How can a small helical protein hold on to a surface where hydrophobic side chains sit right beside charged ones? This site, on a pyridoxamine 5'-phosphate oxidase family protein from Actinomycetota, offers a helix with leucine and valine among three acidic residues, a loop bearing proline and histidine, and a strand carrying arginine. Covering the nonpolar parts risks taking water away from their polar neighbours.

Target sequence: MSIQIALEDLVELAPEYGPSAYAVVGTDAGPPRITHSPVTFTPHGELVVDIGRSSHRALAERPALALLWPATNEQSMSLIVDCEVVGSLDLDDGGEVRLRPTGAVRHRPA

Starting minibinder, 64 residues: SYVEEARALYAELKEMPDFSGLSAEEKLEFAAMYFYLAKKAKELGVSDEEIAAMKELKERIRAN

Predicted structure:
């Protein structure tokens, strides 16, 4: 079950789950890369994660990722935010990536 | 400055007859600015009245 979340509610909602999320980055031919990263909001509503160079290289081909904050207890739902990359990537060193959220849902854990 | 940008966005949005033309990105930007200013109001020199006005507008936009 998924409940649509208005993007303007994310700045208030996401910190209630905790300071970190799982960044899920798709690849051409294999399982996605998943990295547990601190997530911060910029004062303009973009998100920032810190992920490795292999994720940066994957994002250069497909500049979209999902952020997952798991449910914190039995009565809560997970938060899933779809994002697109804004700004530059560092294919050699990795590091921070700026993201624009494009969709958000709360999801009942399976 | 950041405060000047936030005040300009507030002034622009407050005059809109309805918010149906705002993208989700624009709504998020204003909400992010509101929460940031509310958190750092004394540090940035933003009055409680100004914060309350921005909150009221944020809620109007959200309700639209």
């Amino acid at each position: 079950m998924s409940i649509q979340i208005a993007l303007e509610d994310l700045v208030e909602l996401a910190p209630e789950y905790g300071p970190s999320a799982y960044a899920v980055v798709g690849t051409d031919a294999g399982p996605p890369r998943i990295t547990h990263s601190p997530v911060t909001f910029t004062p303009h509503g973009e998100l920032v994660v810190d992920i490795g160079r292999s994720s940066h290289r994957a994002l250069a081909e497909r500049p979209a990722l999902a952020l997952l904050w798991p449910a914190t207890n039995e009565q809560s739902m997970s938060l899933i935010v779809d994002c697109e990359v804004v700004g530059s990537l560092d294919l050699d060193d990795g590091g921070e990536v700026r993201l624009r959220p494009t969709g958000a849902v709360r999801h009942r854990p399976a | 400055s950041y405060v000047e940008e936030a005040r300009a966005l507030y002034a622009e949005l407050k005059e809109m007859p309805d918010f149906s033309g705002l993208s989700a990105e624009e709504k998020l930007e204003f909400a992010a600015m509101y929460f940031y200013l509310a958190k750092k109001a004394k540090e940035l020199g933003v009055s409680d009245e100004e914060i309350a006005a921005m909150k009221e507008l944020k809620e109007r936009i959200r309700a639209n």

The binder meets the site mainly through its second helix. All structures here are computed, and the effect of each replacement is deduced from a prediction of the interface rather than measured. Each step modifies the parent sequence, meaning the best design so far, and is judged against it.

## Step 1: F35W

What happens when F35W enlarges an aromatic ring on helix 2?

Prediction: The modelled interface is about as good as before, and the parent sequence stays. Binder Phe35 rests against target Val11 and Glu12. Tryptophan could plausibly cover the same patch, but the variant's placement is too uncertain to tell.

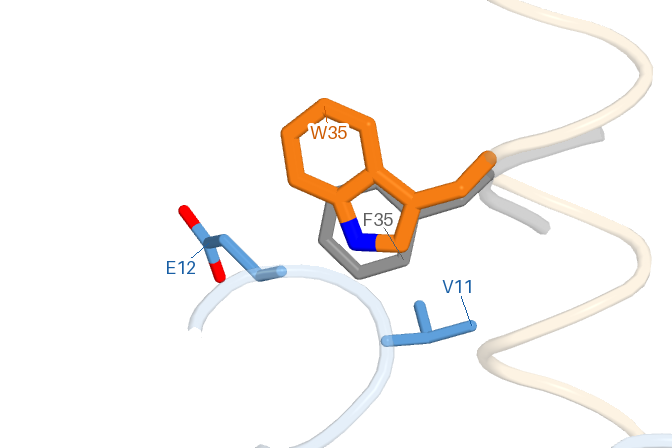
F35W beside target Val11 and Glu12, with the old side chain gray, the new one orange and target residues blue. Each close-up shows one of several predicted models, with close polar atoms joined by dashes; the description keeps to bonds found in a majority of the models.

## Step 2: A24V/E25L/K27L/E29D

Does a more hydrophobic helix 2, through A24V/E25L/K27L/E29D, suit the site?

Prediction: The set is computed to be unfavorable and is dropped. The original residues touch target Leu7, Arg100, Glu8 and His44, respectively. No reliable arrangement emerges for the variant, but leucine cannot keep binder Glu25's salt bridge to target Arg100, and both leucines would face charged partners.

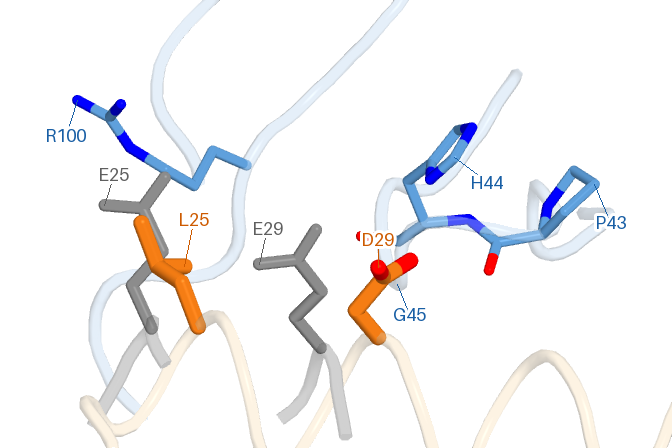
E29D and E25L with target Pro43, His44, Gly45 and Arg100.

## Step 3: E25D/L28R/A32Q/M33D

What about making that helix more polar with E25D/L28R/A32Q/M33D?

Prediction: The variant underperforms in silico and is set aside. Binder Leu28 nestles among target Leu7, Glu8, Gly45 and Pro101, while binder Ala32 meets target His44. Burying arginine in the leucine's place may be costly, though the new contacts are unresolved.

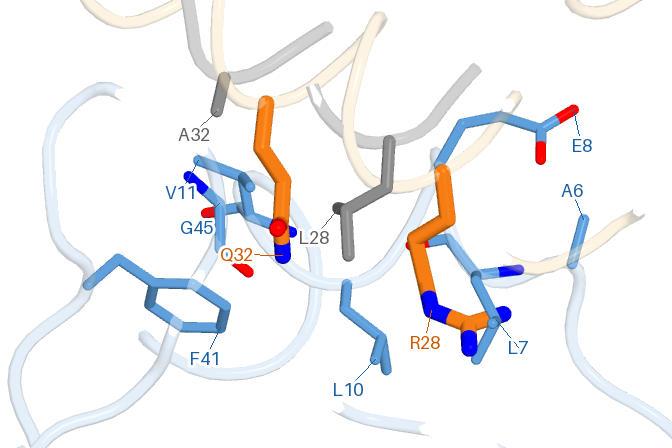
L28R and A32Q overlaid on the parent pose, near target Leu7, Glu8, Val11 and Gly45.

## Step 4: K27R/L28I/A32Q/F35V

How does K27R/L28I/A32Q/F35V fare, changing shapes while preserving charge?

Prediction: It is predicted to diminish binding and is not kept. The variant has no dependable pose to inspect. Valine offers less surface than binder Phe35 lays over target Val11 and Glu12, and both valine and isoleucine branch near the backbone, which helices tend to dislike.

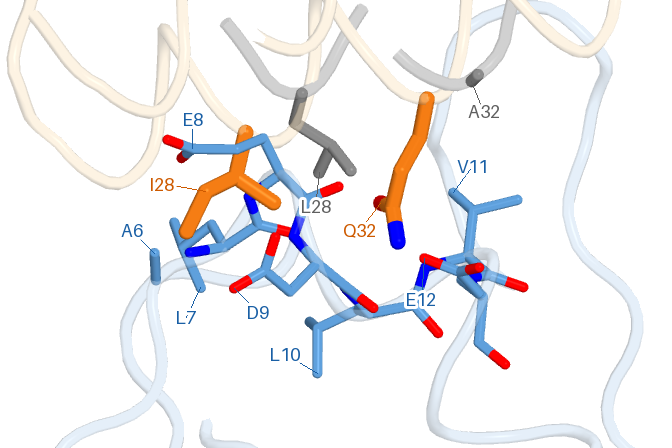
A32Q and L28I overlaid on the parent pose, along target Ala6 through Glu12.

## Step 5: V3Y/A24R/L28T/A38E

What follows when V3Y/A24R/L28T/A38E alters helices 1 and 2 together?

Prediction: The modelled interface deteriorates, so the parent sequence stands. Binder Val3 and Ala38 have no consistent target partners, whereas binder Ala24 and Leu28 both meet target Leu7. More polar side chains around that leucine are a possible cause, although the variant's geometry is unclear.

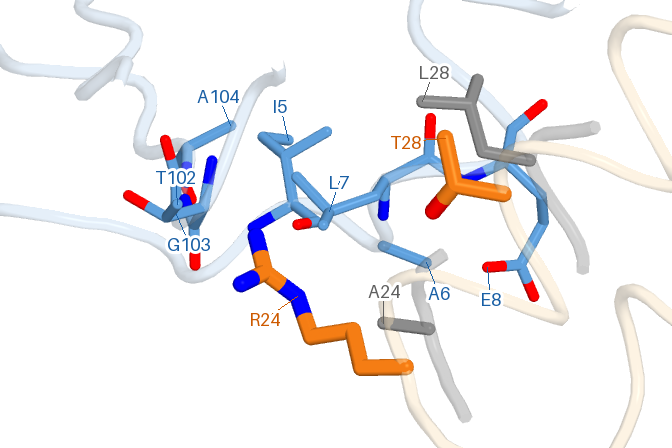
L28T and A24R overlaid on the parent pose, near target Leu7, Glu8 and Thr102.

## Step 6: A24L/F35M

Can helix 2 exchange one pair of nonpolar residues for another, as in A24L/F35M?

Prediction: The pair is computed to be unfavorable and is discarded. Leucine may crowd target Leu7 where alanine fits, and flexible methionine may cover target Val11 less well than a flat ring. Neither new side chain can be located with confidence.

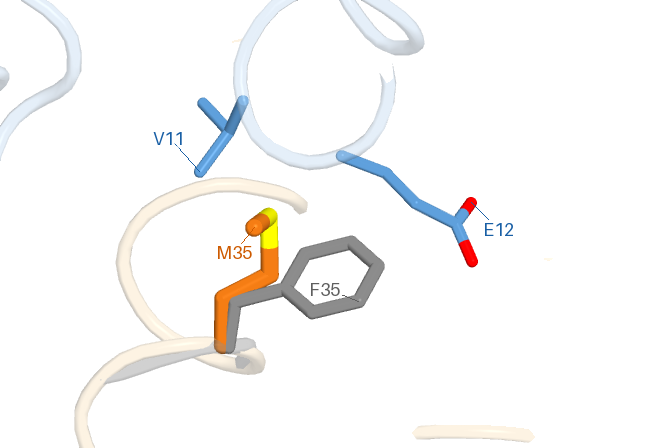
F35M overlaid on the parent pose, beside target Val11 and Glu12.

## Step 7: Y2E/L28T

What does Y2E/L28T do by putting smaller, more polar residues on helices 1 and 2?

Prediction: It underperforms in silico and goes no further. Binder Tyr2 lies against target Pro43 and His44 and hydrogen-bonds to the proline's backbone. The variant's pose is uncertain, but it gives up both that ring and part of binder Leu28's nonpolar bulk.

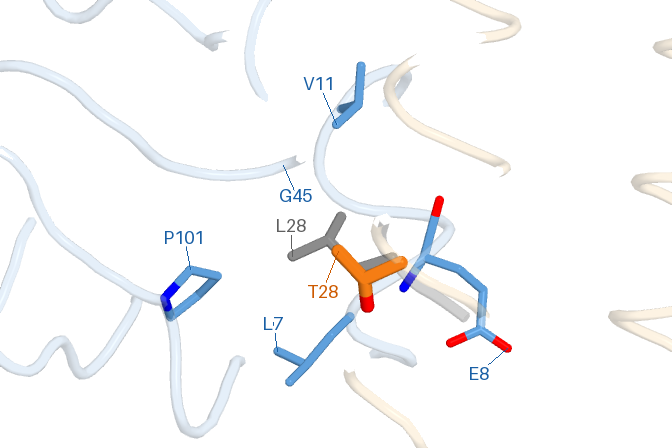
L28T among target Leu7, Glu8, Val11, Gly45 and Pro101.

## Step 8: Y2D/E25D/A31R/Y36L

How does the site respond to the new charges in Y2D/E25D/A31R/Y36L?

Prediction: The set is expected to diminish binding and is rejected. Binder Ala31 touches target Glu8, so arginine might seem a natural partner, yet no trustworthy structure supports that pairing. Removing binder Tyr2 and Tyr36, which both contact target Pro43, may outweigh any attraction.

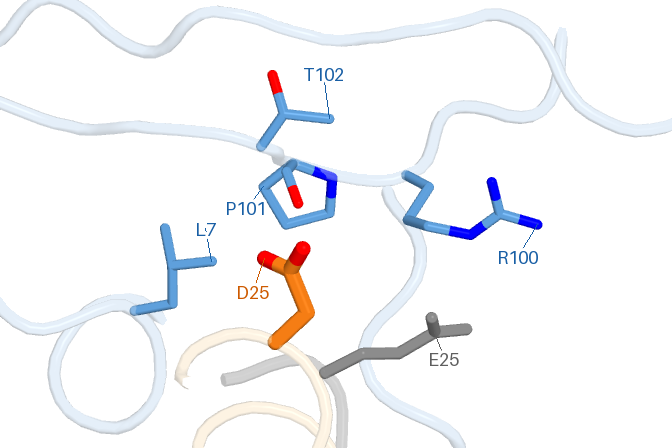
E25D overlaid on the parent pose, near target Leu7, Arg100, Pro101 and Thr102.

## Step 9: E25L/L28I/E29K/M33F

What if E25L/L28I/E29K/M33F strips two acids from helix 2 and reshapes two nonpolar residues?

Prediction: The modelled interface deteriorates, leaving the parent sequence unchanged. The acid paired with target Arg100 disappears, lysine replaces the glutamate beside target His44, and binder Leu28 changes shape. With the variant's position unsettled, these effects cannot be separated.

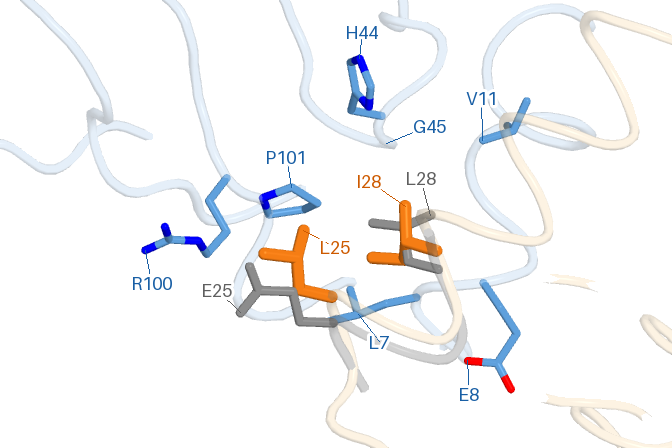
L28I and E25L with target Leu7, Glu8, Gly45, Arg100 and Pro101.

## Step 10: E25Q

What comes of E25Q, which turns one acid on helix 2 into its amide?

Prediction: It is predicted to boost binding greatly, and the variant becomes the parent sequence. Binder Gln25 loses the salt bridge but still lies against target Arg100, and it adds a hydrogen bond to the backbone of target Pro101. An amide can donate to a backbone carbonyl, which a charged glutamate cannot, and this probably contributes to the gain.

Contacts with the target loop also shift. Binder Glu5 hydrogen-bonds to target His44, while binder Met33 touches that histidine and forms a backbone-to-backbone hydrogen bond with target Pro43. Binder Tyr2 loses its hydrogen bond, and binder Ala32 eases away from the histidine.

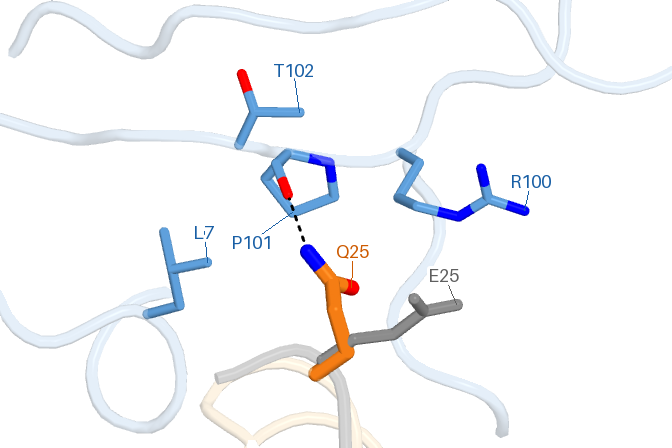
E25Q with target Leu7, Arg100, Pro101 and Thr102.

## Step 11: E5I/A24I

Do two isoleucines, introduced by E5I/A24I, suit helices 1 and 2?

Prediction: The pair is computed to be strongly unfavorable and is dropped. Isoleucine cannot reproduce binder Glu5's hydrogen bond to target His44, and it may be too bulky beside target Leu7. Both readings rest on the parent structure, since the variant finds no clear placement.

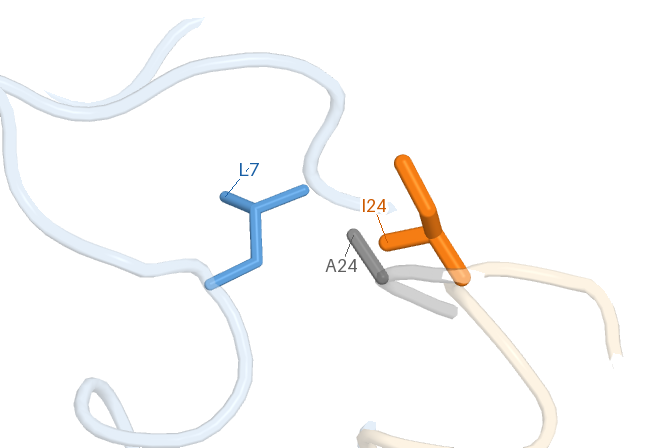
A24I beside target Leu7.

## Step 12: A24I/E29Q/A31R/M33Q

What is the effect of A24I/E29Q/A31R/M33Q, which enlarges two alanines and adds two amides?

Prediction: It underperforms by a wide margin in silico and is not retained. The alanines sit against target Leu7 and Glu8, where extra bulk could push the helix away and disturb binder Met33's backbone bond to target Pro43. The new contacts remain unknown.

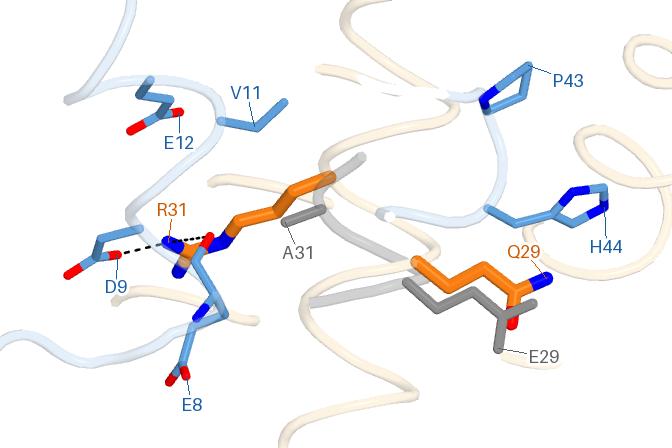
A31R and E29Q with target Glu8, Val11, Glu12, Pro43 and His44.

## Step 13: A24L/E29G/A32D/R62M

How do helices 2 and 3 take A24L/E29G/A32D/R62M?

Prediction: The modelled interface deteriorates sharply, and the parent sequence stays. Methionine cannot replace binder Arg62's salt bridge to target Asp9. Binder Ala32 grazes target Val11 and Thr42 through Gly45, so aspartate there may bury a charge, while glycine may loosen the helix. No convincing pose is available to test these ideas.

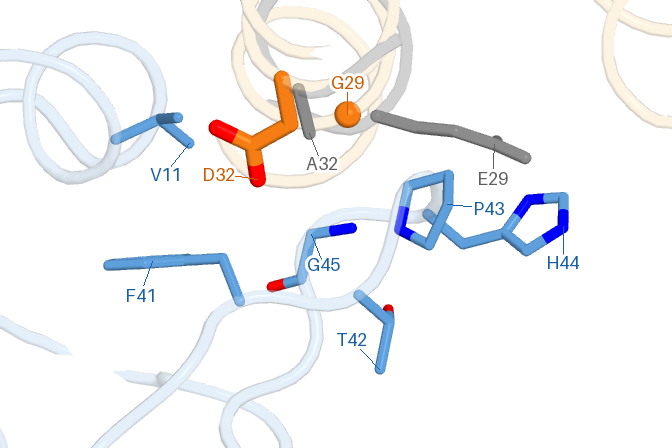
A32D and E29G overlaid on the parent pose, near target Val11 and Phe41 through Gly45.

## Step 14: Y2W/K27M

What happens when Y2W/K27M enlarges a ring on helix 1 and removes a charge from helix 2?

Prediction: The pair is predicted to diminish binding greatly and is discarded. Binder Trp2 keeps tyrosine's contact with target Pro43 but loses target His44. Binder Met27 still touches target Glu8, though without lysine's complementary charge. Either could matter, but such modest contact changes do not fully explain so large a drop.

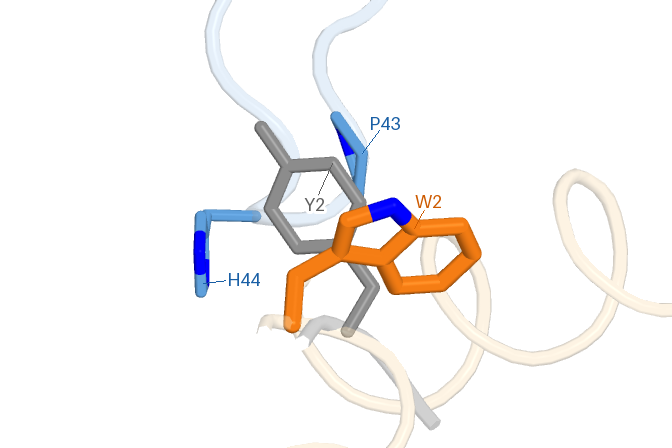
Y2W beside target Pro43 and His44.

## Step 15: E5V/A31I

How does E5V/A31I fare, with a branched nonpolar residue on each of the first two helices?

Prediction: It is computed to be unfavorable and is set aside. Binder Ile31 still meets target Glu8, but binder Val5 loses the hydrogen bond to target His44, and binder Met33 loses its backbone bond and histidine contact. Binder Tyr2 regains its bond to target Pro43, and binder Arg62 trades contact with target Glu8 for a salt bridge to target Glu12. These gains apparently fail to offset the losses at the loop.

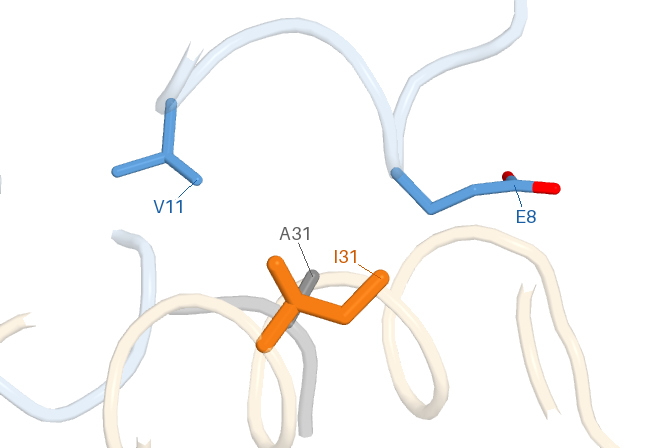
A31I beside target Glu8 and Val11.

## Step 16: L28W/F35K

What does L28W/F35K achieve by placing a large ring and a positive charge on helix 2?

Prediction: The variant badly underperforms in silico and is rejected. Its placement is doubtful, but tryptophan may overfill the space between target Leu7, Gly45 and Pro101. Lysine could attract target Glu12, yet it sacrifices the ring covering target Val11.

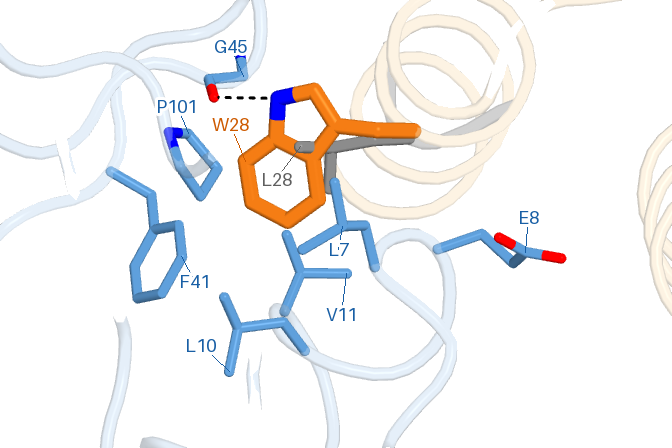
L28W among target Leu7, Glu8, Val11, Phe41, Gly45 and Pro101.

## Step 17: Y2L/E29A

What if Y2L/E29A trims one side chain on helix 1 and another on helix 2?

Prediction: The modelled interface improves, and both replacements enter the parent sequence. Binder Leu2 keeps contact with target Pro43 but not target His44. Binder Ala29 still touches that histidine, and binder Glu5 now rests against it as well as hydrogen-bonding to it. Meanwhile, binder Met33 leaves the histidine and binder Ala31 slips back from target Glu8.

Removing a second acid near target His44 may let binder Glu5 settle closer, although neither replacement is tested alone.

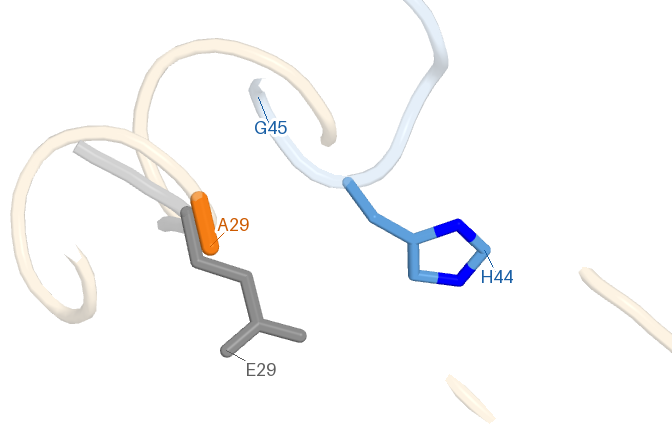
E29A beside target His44 and Gly45.

## Step 18: K27E/A32L/F35L/Y36D

How does helix 2 fare with two acids and two leucines from K27E/A32L/F35L/Y36D?

Prediction: The set is computed to be highly unfavorable and is not kept. Binder Glu27 would face the like charge of target Glu8, binder Leu32 may crowd the target loop, and the rings on target Val11 and Pro43 are gone. These are inferences, as the variant cannot be placed reliably.

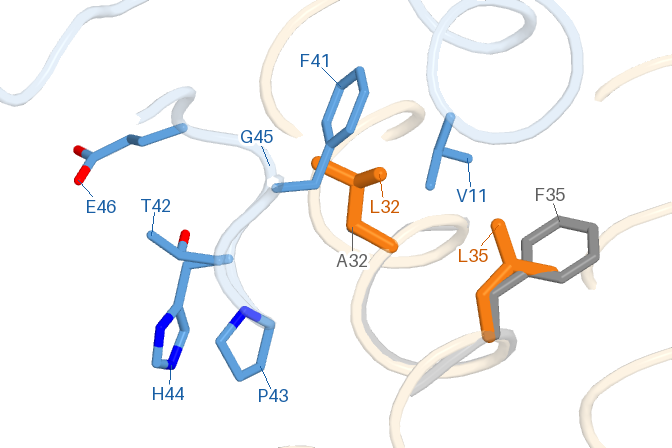
A32L and F35L overlaid on the parent pose, near target Val11 and Phe41 through Glu46.

## Step 19: A24S/A31V/F35W/R62K

What results from A24S/A31V/F35W/R62K, spread across helices 2 and 3?

Prediction: The variant outperforms the parent sequence in silico and takes its place. Binder Ser24 keeps the contact with target Leu7, which binder Gln25 now also reaches. Binder Val31 presses on target Val11, which alanine only brushes, while binder Trp35 gives up that valine but stays against target Glu12 and hydrogen-bonds to it.

Binder Lys62 loses arginine's contact with target Glu8 but forms salt bridges with both target Asp9 and Glu12, and binder Lys58 also pairs with the latter. F35W alone is neutral in step 1, so any benefit here may depend on its neighbours, and no single replacement can take the credit.

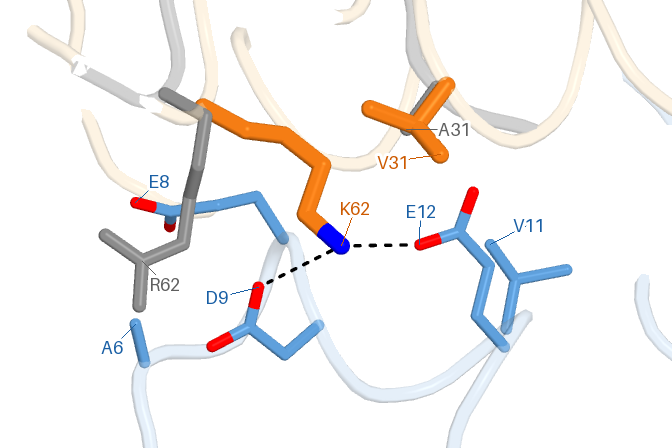
R62K and A31V with target Glu8, Asp9, Val11 and Glu12.

## What the target wants

The best design carries Y2L/A24S/E25Q/E29A/A31V/F35W/R62K. It far outperforms the starting design in silico, and its interface is predicted with confidence.

Final sequence: SLVEEARALYAELKEMPDFSGLSSQEKLAFVAMYWYLAKKAKELGVSDEEIAAMKELKERIKAN

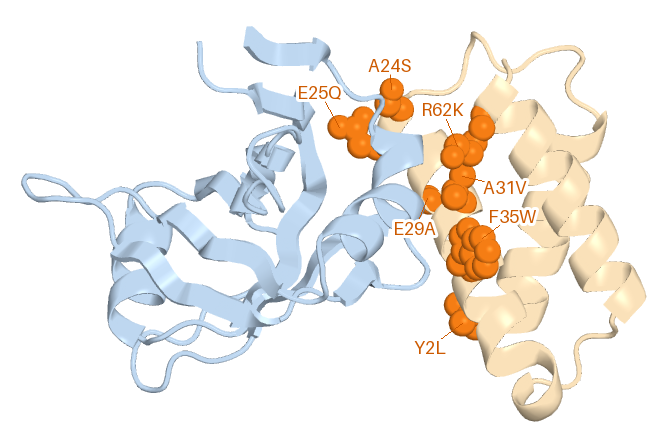
The final complex, with the target pale blue, the binder pale orange and side chains that differ from the start as orange spheres.

The predictions favor a nonpolar centre edged with matched polar groups. Binder Leu28 sits where the target's helix, loop and strand meet, and binder Val31 covers target Val11. The clearest evidence is for glutamine at binder position 25, which bonds to the backbone of target Pro101 and is the only replacement to bring a gain when made alone.

At the target loop, the favored design surrounds Pro43 with binder Leu2, Met33 and Tyr36, and offers target His44 a hydrogen-bonding Glu5 and a small Ala29. Along the target's acidic helix, it places binder Lys27, Lys58 and Lys62, with binder Trp35 as a further hydrogen-bond donor.

The predictions argue against replacing binder Leu28, putting bulky residues at binder positions 24 or 32, making position 5 nonpolar, or removing the positive charges at 27 and 62. Each of these cautions comes from combined replacements, so it marks a likely risk rather than an isolated effect.